The target is an iron chaperone from Bacillota.

Target sequence: MSVVHDFLLDIVDPDNQQKMAALTTYVNEQFPNLVPVIKWNQLMYTDHDTFILGISLAKAHFALAPEAITINLKASDIKAAGYAYTDNIIKIKWNQDIKYDLLNEIISFNIVDKQDATTFFRK

Starting minibinder: DFNKFLLRMVVFKILGIDPKEAETIEELLEVVKKRVTNPEDYEKIKRILKNGDDEEAEKELEKILKKYQ

Co-folded model of the target and the binder:
């Protein structure tokens, strides 16, 4: 709660802040067992000390970092949502709608796929 | 624009370092220095972590760090 609030306070543009507040509220409500931490200017959602999803801010977009395998597996859905992506991040422009069903699928996949993980990041 | 956090996350991932082990750039560079024994490679990593701002810097960082996995 206070960790997510601190992350939101760094967002100067009020419309961008409101959009990120909606996103983080969705994650907190749909995945209440995830533990948020701020490291290296990224909001990291974790499960049993493993990395599930990172969120970071840039001027024109924010980035979702779900690890490369999840991007590769969901590349068609990411492209269909209209989002740019790299090997490591999905870029969502501040003026783009958030596809919450895709966000849900990304987080849900990582929680299940990493349930037996013993390292913070996938190797 | 480029998400600069990626450069730090690349170090943590490739060297297998828990983010709790380094909370500052100075702490991260200390951990890197212990693992990256070639001083020319260390100086390149240091410059990239301090000044890198594009995907080419990210890929160069990955290339160097993979020598020490």
């Amino acid at each position: 709660m206070s960790v997510v609030h601190d992350f939101l306070l760094d967002i100067v543009d009020p419309d961008n802040q409101q959009k990120m507040a909606a996103l983080t509220t969705y994650v907190n409500e749909q995945f209440p067992n995830l533990v948020p931490v701020i490291k290296w200017n990224q909001l990291m959602y974790t499960d049993h000390d493993t990395f599930i999803l990172g969120i970071s801010l840039a001027k024109a977009h924010f980035a979702l970092a779900p690890e490369a395998i999840t991007i590769n597996l969901k590349a068609s859905d990411i492209k269909a949502a209209g989002y740019a992506y790299t090997d490591n991040i999905i870029k969502i422009k501040w003026n783009q709608d958030i596809k919450y069903d895709l966000l849900n699928e990304i987080i849900s996949f990582n929680i299940v796929d990493k349930q037996d993980a013993t390292t913070f990041f996938r190797k | 624009d480029f998400n600069k956090f990626l450069l730090r996350m690349v170090v943590f991932k490739i060297l297998g370092i828990d983010p709790k082990e380094a909370e500052t750039i100075e702490e991260l560079l200390e951990v890197v220095k212990k693992r990256v024994t070639n001083p020319e490679d260390y100086e390149k990593i240091k410059r990239i972590l301090k000044n890198g701002d594009d995907e080419e810097a990210e890929k160069e960082l990955e290339k160097i760090l993979k020598k020490y996995q």

Nothing here was measured: every structure and every effect on binding is a model's prediction.

## Mutant 1

Does N3T/E55D make the starting design a worse binder?

Prediction: Yes, far worse. The binder's N3 hydrogen-bonds to target S56 and H61, while its E55 only grazes the target. The mutant cannot be placed reliably. Losing the asparagine's amide may be the cause, but neither mutation is tested alone.

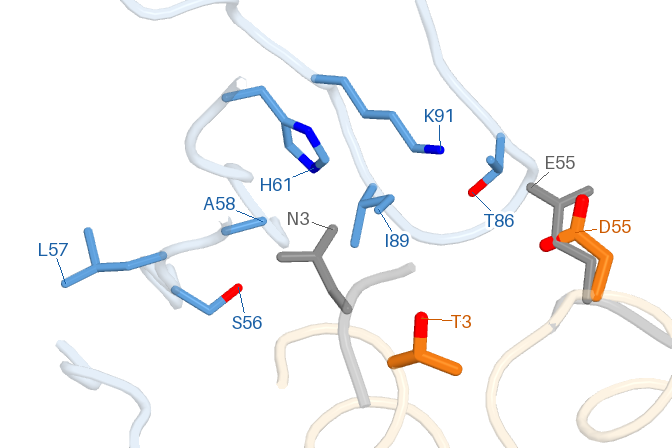
N3T/E55D overlaid on the earlier pose near target S56, H61, T86 and K91, with old side chains gray, new ones orange and target residues blue. Each close-up shows one of several predicted models, with close polar atoms joined by dashes; a bond that most other predictions lack is treated as absent in the text.

## Mutant 2

How does V10I stack up against the starting design?

Prediction: Ahead of it. Valine, in the binder's first helix, makes no lasting contact, whereas isoleucine just reaches target N88. The extra carbon may fill a little space, though so light a touch explains little. This becomes the working design.

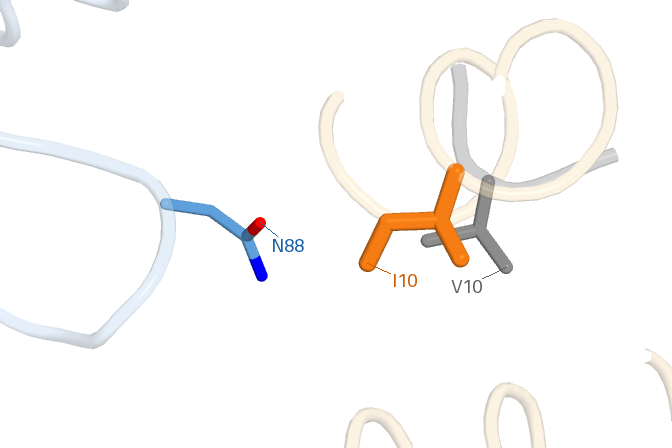
V10I beside target N88.

## Mutant 3

Does M9I/I10R make the binder less effective?

Prediction: Yes, much less. Binder M9 lies against target W40 and M44, and the mutant has no dependable binding position. Branched isoleucine may fit that nonpolar patch poorly, or arginine may be hard to accommodate next door.

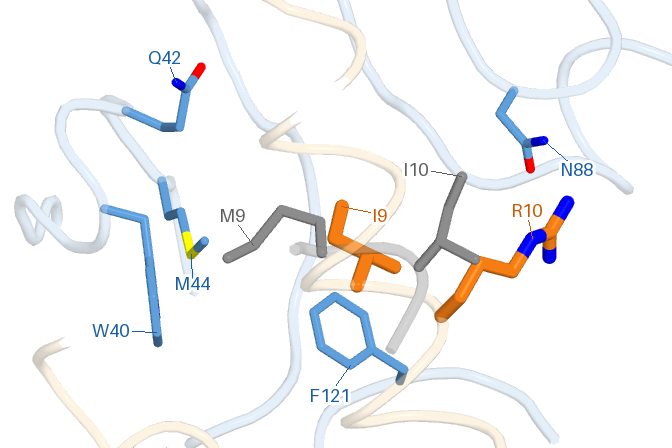
M9I/I10R with target W40, M44 and N88.

## Mutant 4

Is N3R/R8Y a worse binder than the working design?

Prediction: Yes, by a wide margin. The binder gives up N3, which hydrogen-bonds to target S56 and H61, and R8, which rests on target W40. The resulting complex is too uncertain to show what replaces those contacts.

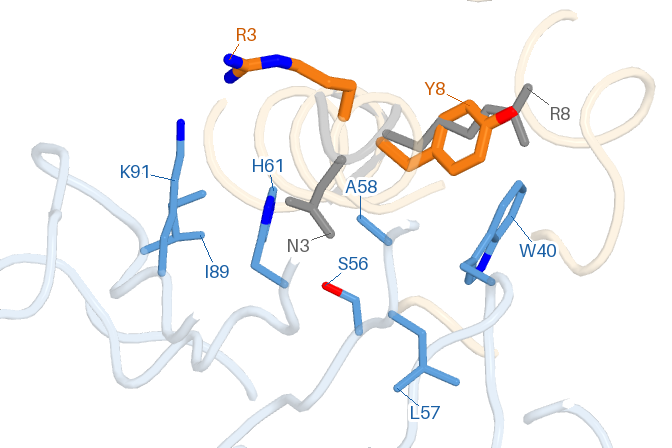
N3R/R8Y with target W40, S56 and H61.

## Mutant 5

How does R8Y/K13Y compare with the working design?

Prediction: Roughly level, so it is not kept. Binder Y8 still covers target W40. Y13 retains lysine's contact with target F121, adds F51, A65 and N88, and hydrogen-bonds to Q42. Hydrogen bonds lost at binder N3 and E58 may cancel these gains. Since R8Y is tolerated here, N3R is the likelier culprit in the previous mutant.

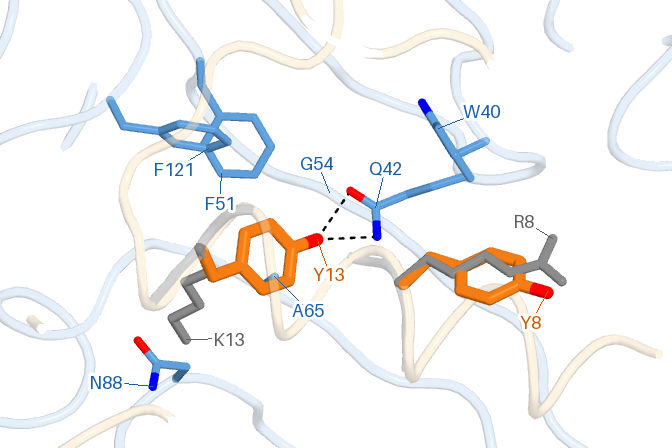
R8Y/K13Y near target W40, Q42, F51 and F121, with the old binder overlaid on the new pose.

## Mutant 6

Does F2Y/E23S leave the binder less effective?

Prediction: No, far more effective, and both mutations join the working design. Neither ring at binder position 2 holds a contact. At position 23, a salt bridge to target K39 becomes a hydrogen bond. Binder N3 also switches to the backbone of target L57, and binder K13 gains a hydrogen bond to target N88. Compact serine may let its loop settle better, but the credit belongs to the pair.

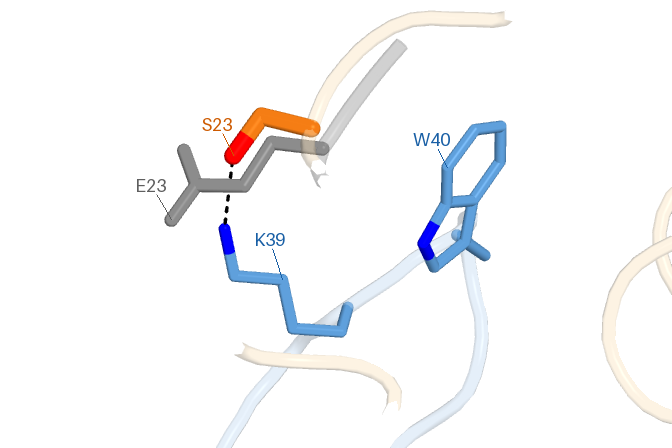
E23S with target K39 and W40.

## Mutant 7

Is the binder worse after L6F/A22S?

Prediction: Yes, much worse. Binder F6 keeps leucine's contact with target I89 and adds N88. However, A22's backbone hydrogen bond to target W40 gives way to a glancing touch, and binder D1 loses hydrogen bonds too. The larger side chains may nudge the binder out of position.

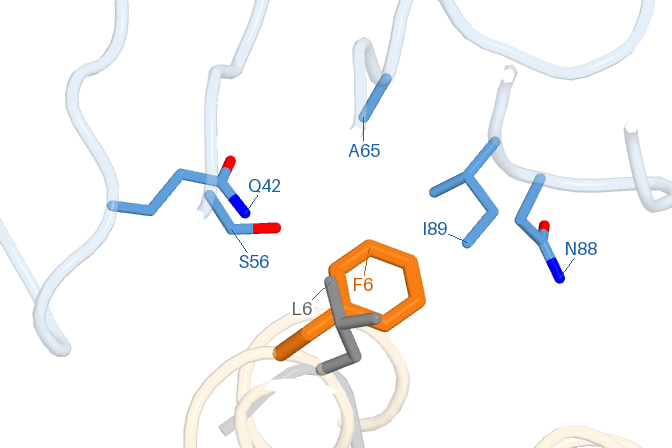
L6F with target N88 and I89.

## Mutant 8

Where does R8I/E62L stand against the working design?

Prediction: Far behind, with no convincing docked arrangement. Binder R8 leans on target W40, and E62 hydrogen-bonds to target N88 despite the nearby negative charge of D87. Leucine removes that repulsion but also the bond, while isoleucine may cover W40 less well than the flat groups of arginine or tyrosine.

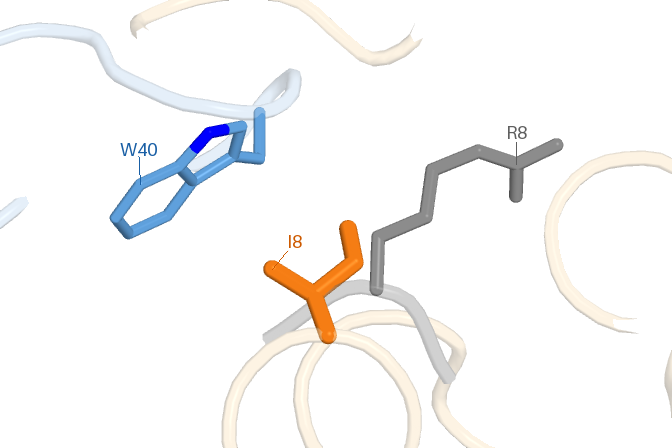
R8I beside target W40.

## Mutant 9

Does E55L/E62Y weaken the binder?

Prediction: Yes, greatly. Binder Y62 preserves the hydrogen bond to target N88, but L55 loses glutamate's salt bridge to target K91 and finds no lasting replacement. The missing charge pair is a plausible cause, although contacts shift elsewhere too.

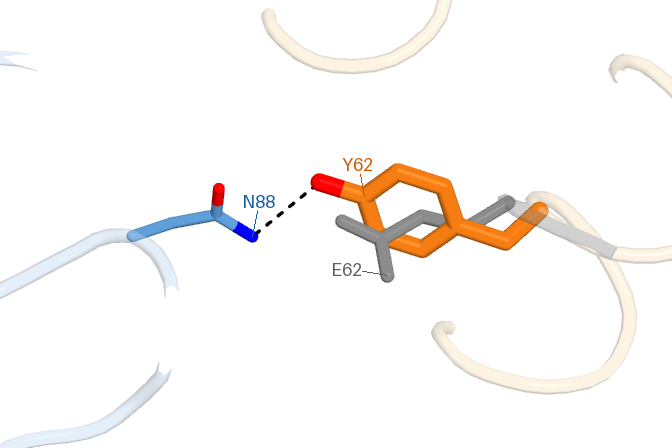
E62Y beside target N88.

## Mutant 10

Does F5Q bind worse than the working design?

Prediction: Yes, far worse. Binder F5 sits against target W40 and N41, while glutamine keeps only W40. Binder D1 also loses its hydrogen bonds to target K59 and A60. This lone mutation suggests that a flexible polar side chain cannot stand in for a broad ring here.

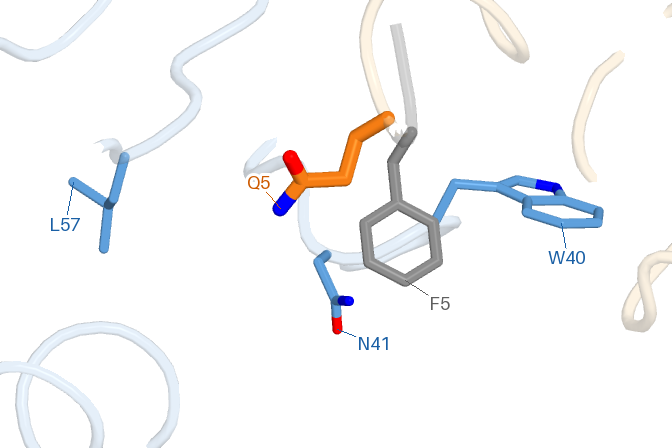
F5Q with target W40, N41 and L57.

## Mutant 11

How does T24S/E62P fare against the working design?

Prediction: Far behind, and its placement is uncertain. Binder T24 only brushes target W40, so proline is the stronger suspect. It removes the side chain that bonds to target N88 and may distort the binder's fourth helix.

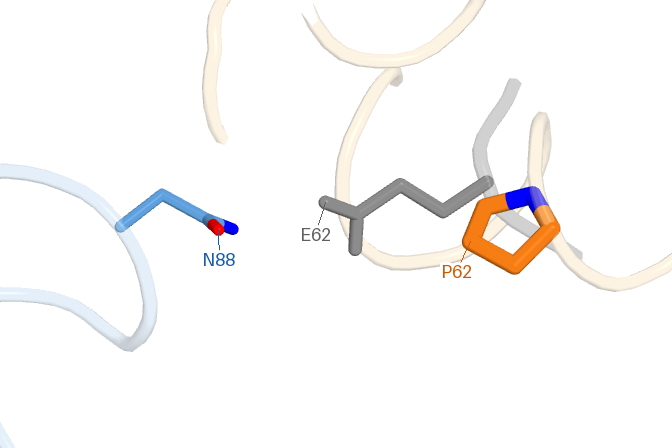
E62P beside target N88.

## Mutant 12

Does F5H/S23E render the binder less effective?

Prediction: Yes, much less, with no trustworthy complex to inspect. Histidine offers target W40 and N41 a smaller, more polar ring than phenylalanine. S23E, facing target K39, undoes half of an earlier favorable pair. Either could contribute.

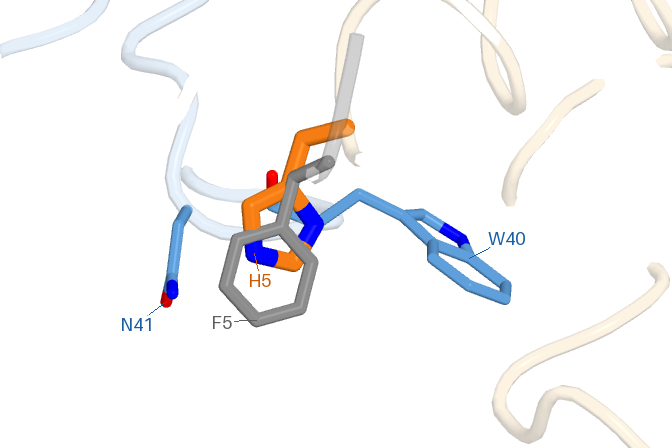
F5H with target W40 and N41.

## Mutant 13

Is the binder worse with E58N?

Prediction: Yes, far worse. Binder E58, in the fourth helix, hydrogen-bonds to target N88, and this one mutation leaves no clear binding mode. Asparagine can also hydrogen-bond, so glutamate's reach or charge probably matters.

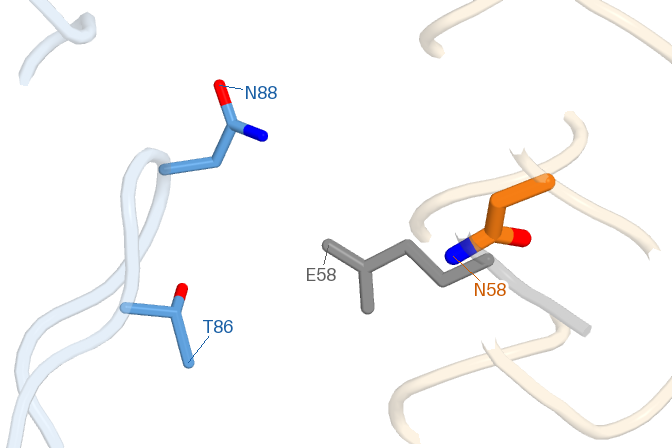
E58N with target T86 and N88.

## Mutant 14

How does N3I/P19K stack up against the working design?

Prediction: A long way behind, with no reliable fit. Binder P19 nestles against target M44, F120 and F121 while its backbone hydrogen-bonds to W40. Charged, flexible lysine seems ill suited to that greasy patch. Isoleucine also lacks the amide that N3 offers target L57, so both mutations may hurt.

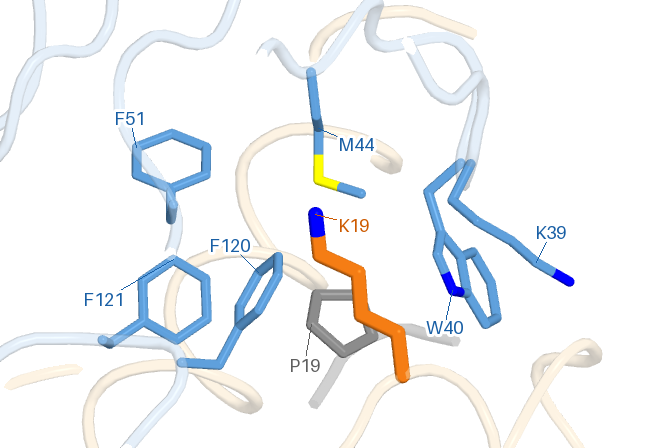
P19K overlaid on the earlier pose near target W40, M44, F120 and F121.

## Mutant 15

Does F5Y/M9W make the binder less effective?

Prediction: No, more effective, and this becomes the working design. Binder Y5 keeps the contacts with target W40 and N41. Where M9 reached target W40 and Q42, W9 also reaches M44, F51, A65 and F121. Binder Y2 and I10 gain contacts, while D1 loses some. Tryptophan plausibly fills a largely hydrophobic hollow, though its effect is not separated from tyrosine's.

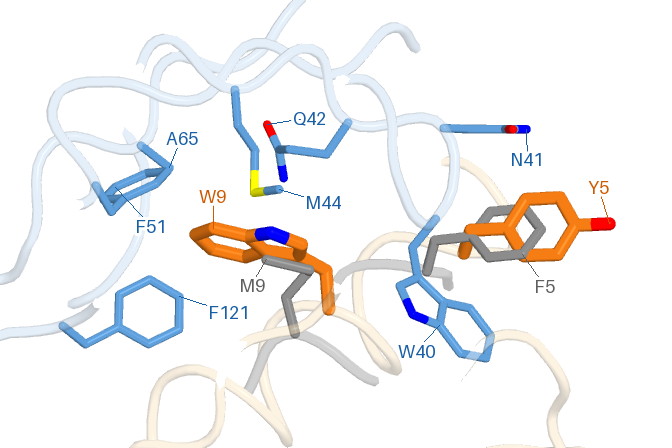
F5Y/M9W with target W40, N41, M44, F51 and F121.

## Mutant 16

Is D18E/S23R a worse binder than the working design?

Prediction: Yes, much worse, and its contacts cannot be assigned with confidence. Binder D18 touches target F120 near the negative D49, and glutamate keeps that charge mismatch on a longer side chain. Arginine replaces serine's hydrogen bond to target K39 with a positive charge that may repel it.

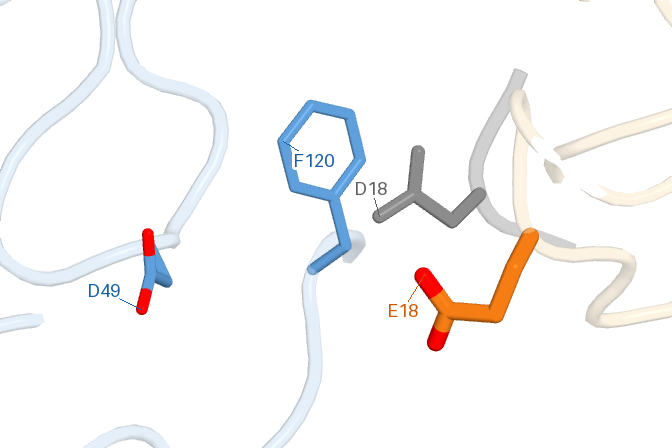
D18E with target D49 and F120.

## What this target wants

The best design is mutant 15, which carries F2Y/F5Y/M9W/V10I/E23S. It is predicted to bind far better than the start, with a confidently modelled interface.

Final sequence: DYNKYLLRWIVFKILGIDPKEASTIEELLEVVKKRVTNPEDYEKIKRILKNGDDEEAEKELEKILKKYQ

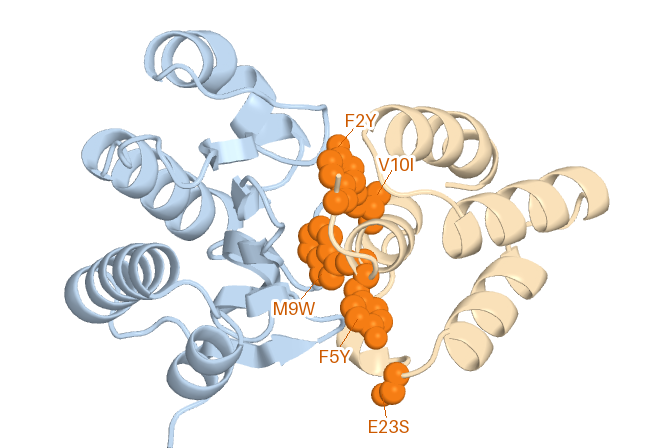
The final complex, with the target pale blue, the binder pale orange and side chains that differ from the start as orange spheres.

The predictions favor a binder that surrounds target W40 and fills the hydrophobic patch formed by M44, F51 and F121. On the binder, that means phenylalanine or tyrosine at position 5, tryptophan at 9 and proline at 19, supported by R8, F12 and L28. Isoleucine is preferred to valine at 10.

Around this core, they favor small residues at binder positions 22 and 23, asparagine at 3, and glutamates at 55, 58 and 62 facing target K91 and N88. The evidence is most direct for positions 5, 10 and 58, which were each changed alone.

They disfavor glutamine or histidine at binder position 5, positive charge at 19 or 23, proline at 62, and trading the polar contacts at the edge for simple hydrophobic side chains.